A binder for this site on the hemerythrin HHE cation binding domain protein from Thioalkalivibrio faces two kinds of chemistry: helices rich in charged side chains, and a greasy stretch of phenylalanines and prolines. Covering a charge costs it some of its water, while covering grease is usually favorable. All structures and binding effects here are computed, not measured.

The target: MIIKDNQINPYHTSTMKSFFKPPAPGFDDPLGMLHACHERILERLETLERLPEHLSRRGADPDARHAAERILNYFDRAAPHHHADEDTDLFPLLLGCRDRAEWDTRLPLWLEQLSAEHPGLERGWATLRPRLEAVIRGDNDAMPRAVEWIASTRRHLDLEEEHVLPLARRLLNADELRSLGRAMASRRDVALSHG

The starting minibinder, 92 residues long: GSRKFASVENMYQYLYSLVLNSKDVDEVFDEILRRAIKFQDTPDPNGVLKILGEAVIKHKGNISPEMLKKIKKLLNEMDNDFPAVEYVKKLL

Each variant mutates the reference, meaning the best binder so far, and is compared with it.

Should I prioritize histidine in place of Asp44? Yes, predicted binding rises. In the binder's third helix, aspartate only grazes target Phe27, whereas histidine rests against it. A ring probably suits this aromatic neighbor better than a carboxylate does. This variant becomes the reference.

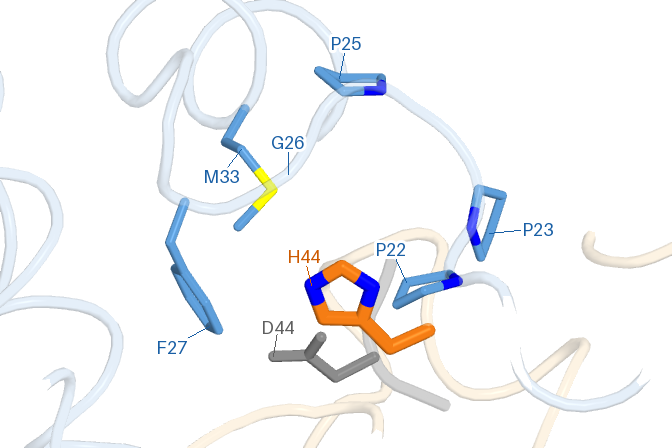
Histidine (orange) in place of Asp44 (gray), with target residues including Pro25, Phe27 and Met33 in blue. These views use one predicted model apiece and draw its polar contacts as dashes; the description keeps to bonds found in a majority of the models.

True or false: would glutamate in place of Gln40 cost some binding? True, the prediction is a loss. This loop residue trades its hydrogen bond to target Asn73 for a salt bridge to target Arg77 and a backbone hydrogen bond to target Arg40. These may not repay the cost of partly burying a charge, and glutamine stays.

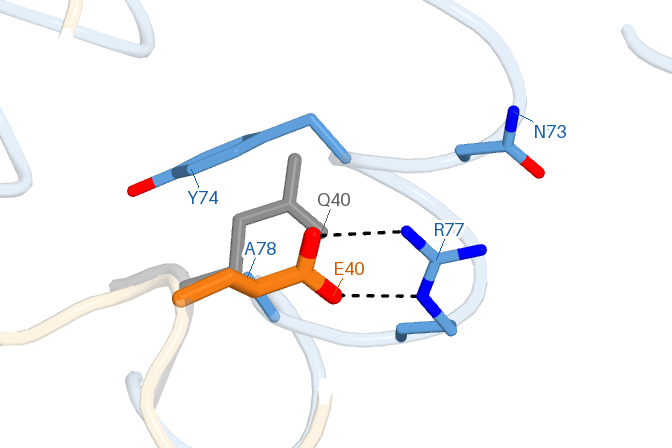
Glutamate in place of Gln40, near target Asn73, Tyr74 and Arg77.

Is binding enhanced by tyrosine in place of Ile37 and leucine in place of Glu54? Yes, modelled binding is greatly enhanced. Tyrosine, in the second helix, lies against target Arg77 as isoleucine does, although binder Glu77 loses its salt bridge to that arginine. Leucine, in the third helix, settles onto target Phe19, which glutamate hardly reaches. Either mutation could drive the gain, and both enter the reference.

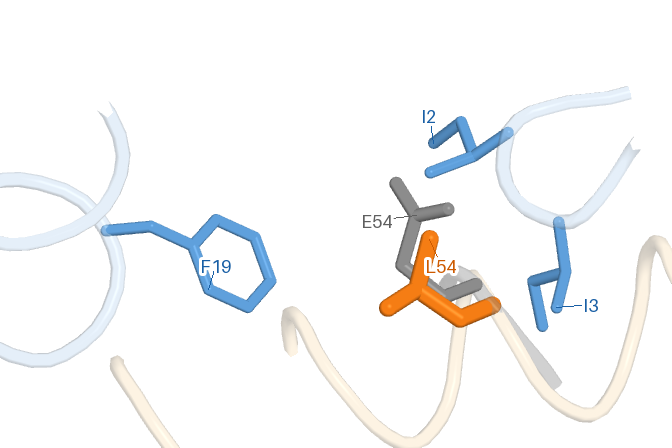
Leucine in place of Glu54, near target Ile2, Ile3 and Phe19.

Should I prioritize lysine in place of Arg3, glutamate in place of Leu54 and glutamate in place of Lys90? No, expected binding falls, so the reference stands. Position 3 still just brushes target Asp189, and position 90 has no lasting contact either way. Losing leucine's nonpolar contact with target Phe19 is the likeliest cause.

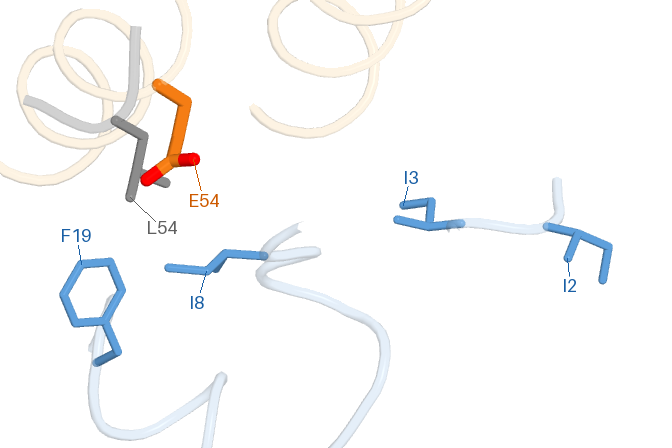
Glutamate in place of Leu54, near target Ile3, Ile8 and Phe19.

True or false: would glutamine in place of Tyr37 cost binding? True, the computed loss is large, and tyrosine stays. The complex can no longer be modelled reliably, so its new contacts are unknown. A flexible amide may be a poor substitute for a broad ring against target Arg77.

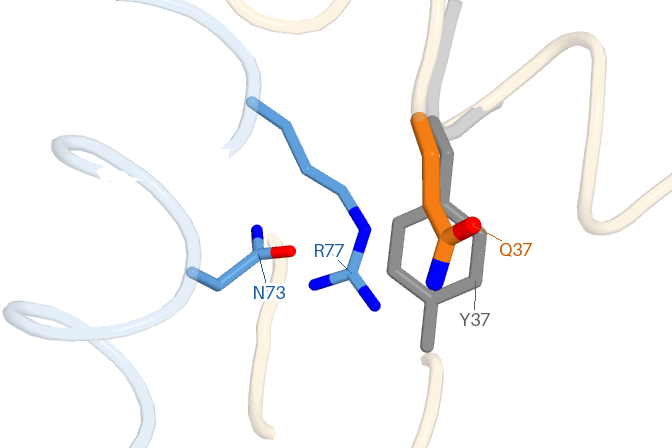
Glutamine in place of Tyr37, near target Asn73 and Arg77.

Is binding enhanced by aspartate in place of Glu9 and glutamate in place of Asp41? No, it is predicted to diminish, and neither is kept. The shorter residue 9, in the first helix, loses contact with target Phe20. The longer loop residue 41 adds a hydrogen bond to target His81, keeping its salt bridge to target Arg188 and its closeness to the like-charged target Asp85. Either mutation could be responsible.

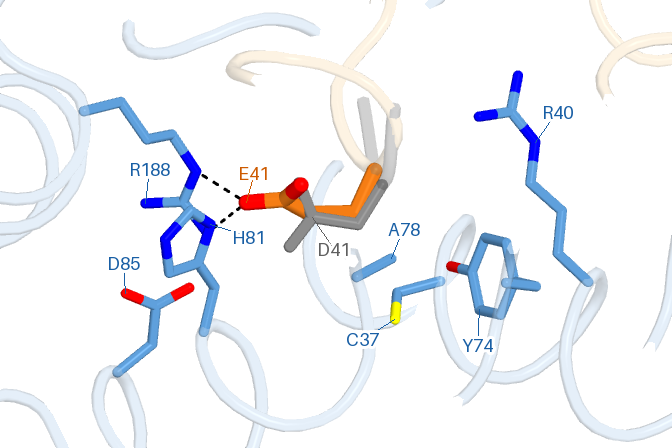
Glutamate in place of Asp41, near target His81, Asp85 and Arg188.

Should I prioritize lysine in place of Gln13, methionine in place of Ser17 and glutamate in place of Gln40? No, predicted binding falls sharply, and all are dropped. In the first helix, residue 13 loses its contact with target Tyr11, which the methionine only skims. Residue 40 again gives up its hydrogen bond to target Asn73. That mutation is unfavorable alone, and the others may deepen the loss.

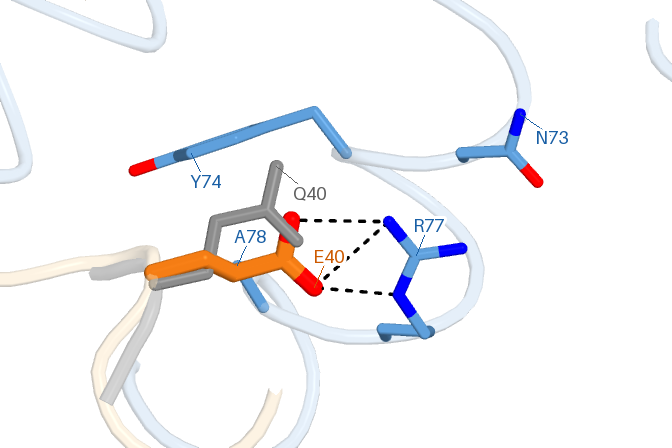
Glutamate in place of Gln40, beside target Asn73, Arg77 and Ala78.

True or false: would methionine in place of Leu20 cost binding? False, modelled binding is retained. Neither side chain at this first-helix position makes lasting contact with the target, and the reference keeps leucine.

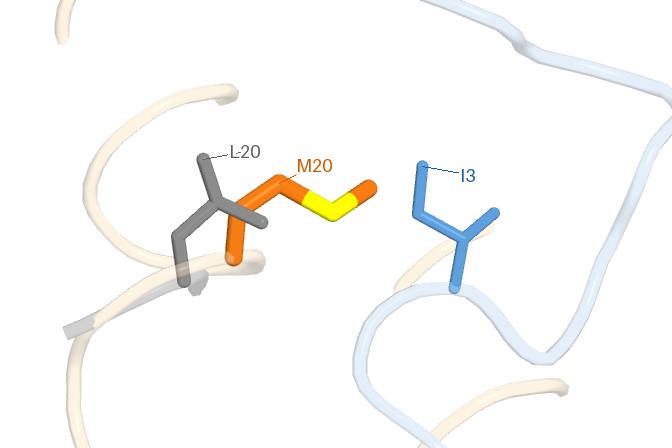
Methionine in place of Leu20, with target Ile3.

Is binding enhanced by asparagine in place of Asp79? No, the prediction is essentially unaltered, so aspartate stays. This loop residue loses hydrogen bonds to target His66 and Arg70, the binder shifts, and binder Phe5 loses its backbone pairing. New hydrogen bonds from binder Asp41 and Asn76 to target His81 and His66, respectively, may compensate.

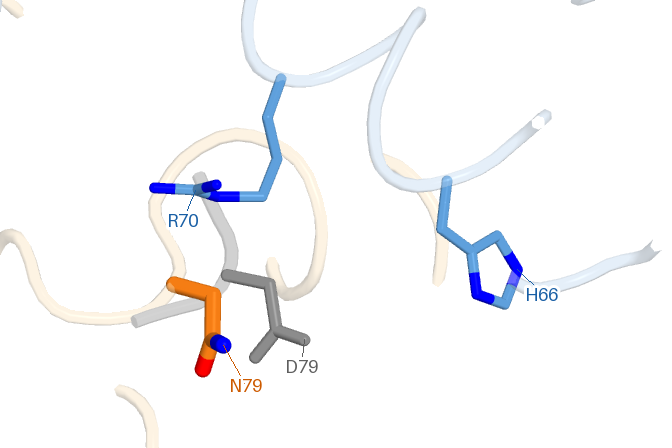
Asparagine in place of Asp79, near target His66 and Arg70.

Should I prioritize serine in place of Ala6, aspartate in place of Asn46 and phenylalanine in place of Ile51? Yes, expected binding rises, and all three join the reference. Positions 6 and 46 remain at the fringe of the interface. In the third helix, isoleucine meets only target Phe19, while phenylalanine also reaches target Phe20. That wider aromatic contact plausibly explains the gain, though it is not tested alone.

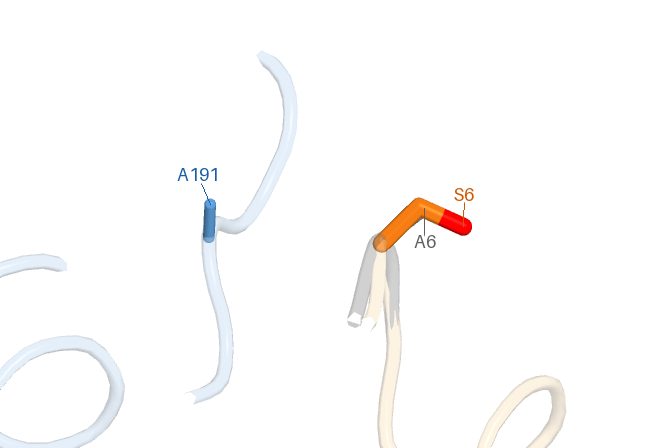
Serine in place of Ala6, near target Ala191.

True or false: would lysine in place of Ser6 and valine in place of Tyr37 cost binding? True, computed binding drops, and the reference holds. Loop position 6 stays peripheral. Valine still touches target Arg77, and binder Glu77 regains its salt bridge there, but a small branched side chain probably covers the arginine less well than a ring.

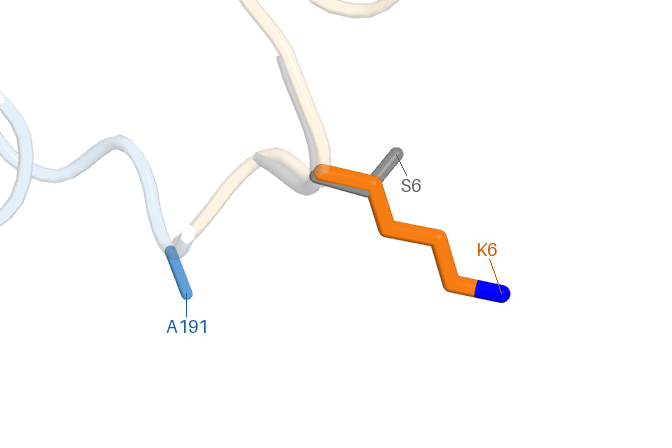
Lysine in place of Ser6, near target Ala191.

Is binding enhanced by glutamate in place of His44 and serine in place of Phe82? No, predicted binding is greatly diminished, and both are discarded. Residue 44 leaves target Phe27, and loop residue 82 no longer leans on target Arg40. Each mutation removes a ring from the interface, so both may contribute.

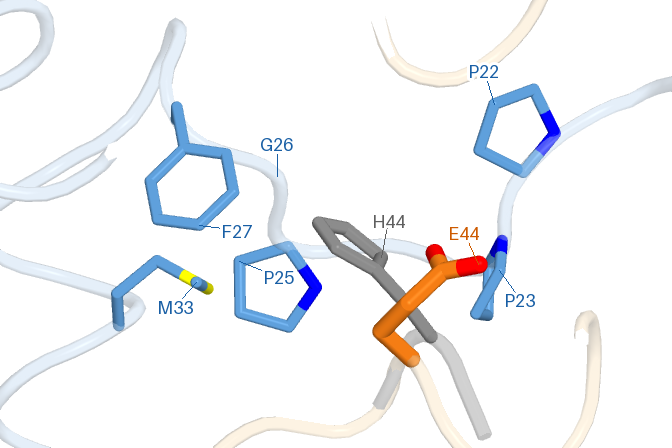
Glutamate in place of His44, near target Pro22, Pro23 and Phe27.

Should I prioritize tyrosine in place of Arg3, leucine in place of Pro43 and phenylalanine in place of Glu77? No, modelled binding falls steeply, with no trustworthy arrangement of the complex to explain why. In the reference, which stays, binder Pro43 fits against target Pro23, Ala24 and Pro25, and Glu77 in the binder's fourth helix hydrogen-bonds to target Asn73. Bulkier replacements could disrupt either contact.

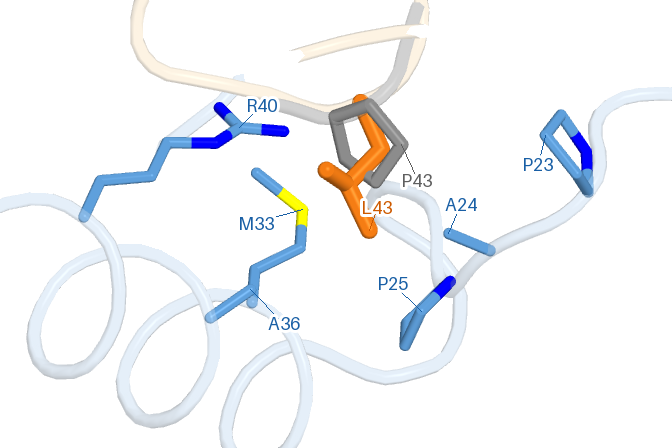
Leucine in place of Pro43, near target Pro23, Ala24 and Pro25.

True or false: would phenylalanine in place of Tyr16 cost binding? False, binding is expected to hold. This first-helix ring loses contact with target Met16 but still meets target Phe19 and Phe20, suggesting that the hydroxyl matters little. The reference keeps tyrosine.

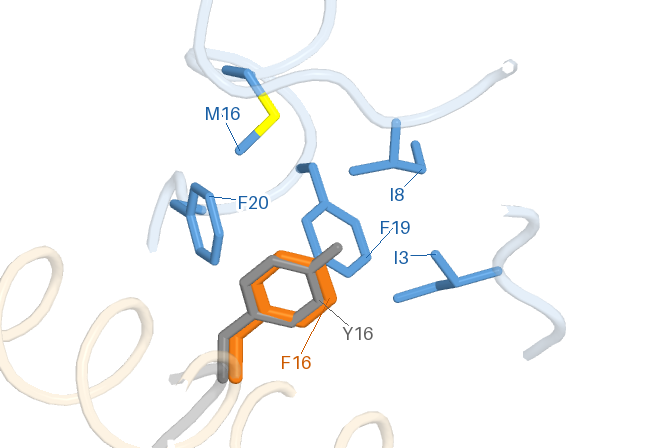
Phenylalanine in place of Tyr16, near target Met16, Phe19 and Phe20.

Is binding enhanced by lysine in place of Leu33? No, computed binding is much weaker, so leucine stays. Neither residue has a stable target contact, so the contacts do not explain the loss. A charge in the second helix may disturb the binder's own fold.

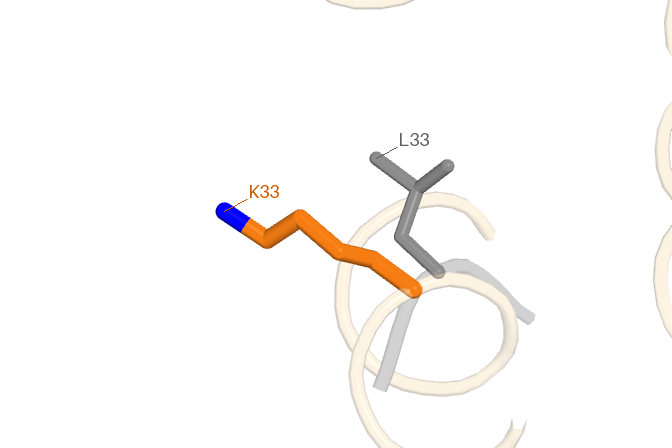
Lysine in place of Leu33, with no target residue close enough to show.

Should I prioritize arginine in place of Tyr16, histidine in place of Asn76 and serine in place of Asp79? No, predicted binding falls a long way, and none is kept. Arginine retains contact with target Met16 but loses target Phe19 and Phe20. Residue 76 still touches target His66, while residue 79 loses its hydrogen bond there. Since asparagine at 79 loses that bond harmlessly, the missing ring at 16 is the stronger suspect.

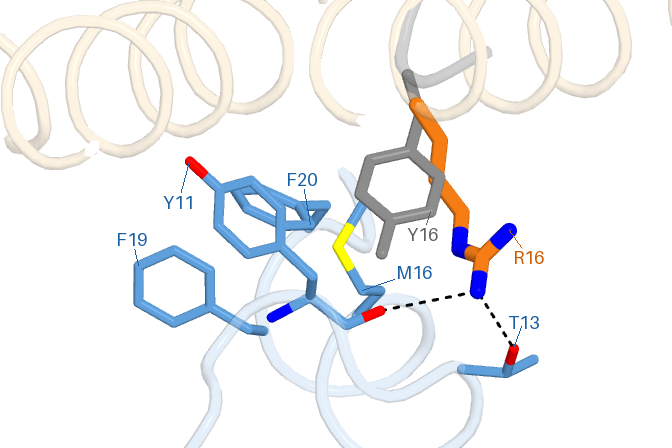
Arginine in place of Tyr16, near target Met16, Phe19 and Phe20.

The best design carries Ser6, Tyr37, His44, Asp46, Phe51 and Leu54, and is predicted to bind far better than the start: GSRKFSSVENMYQYLYSLVLNSKDVDEVFDEILRRAYKFQDTPHPDGVLKFLGLAVIKHKGNISPEMLKKIKKLLNEMDNDFPAVEYVKKLL

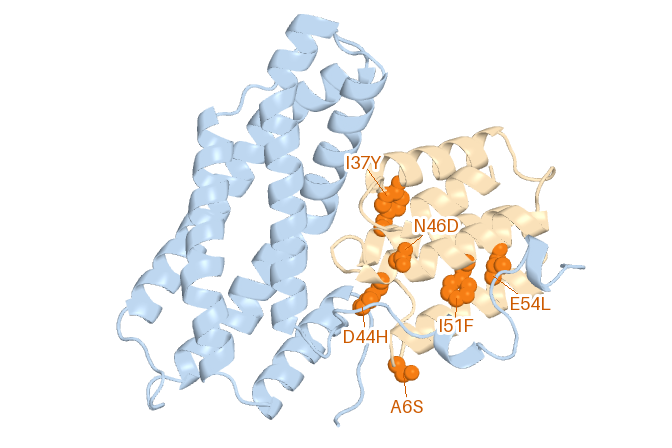
The final complex, with the target pale blue, the binder pale orange and the mutated side chains as orange spheres.

The predictions favor a binder that covers the target's phenylalanines with rings and nonpolar side chains. That means aromatics at binder positions 16 and 51 against target Phe19 and Phe20, leucine at 54 against target Phe19, and histidine at 44 against target Phe27. Binder Tyr37 and Phe82 lie against target arginines, and binder Pro43 fits the proline-rich loop, though several of these preferences rest on combined mutations.

Polar contacts complete the modelled interface: binder Gln40 hydrogen-bonds to target Asn73, binder Asp41 pairs with target Arg188, and binder Asp81 pairs with target Arg44 and Arg70. Despite those arginines, the predictions disfavor acids at binder positions 40 and 44, and probably 54. They also argue against glutamine at 37 and against lysine at 33, even though that position makes no lasting contact with the target.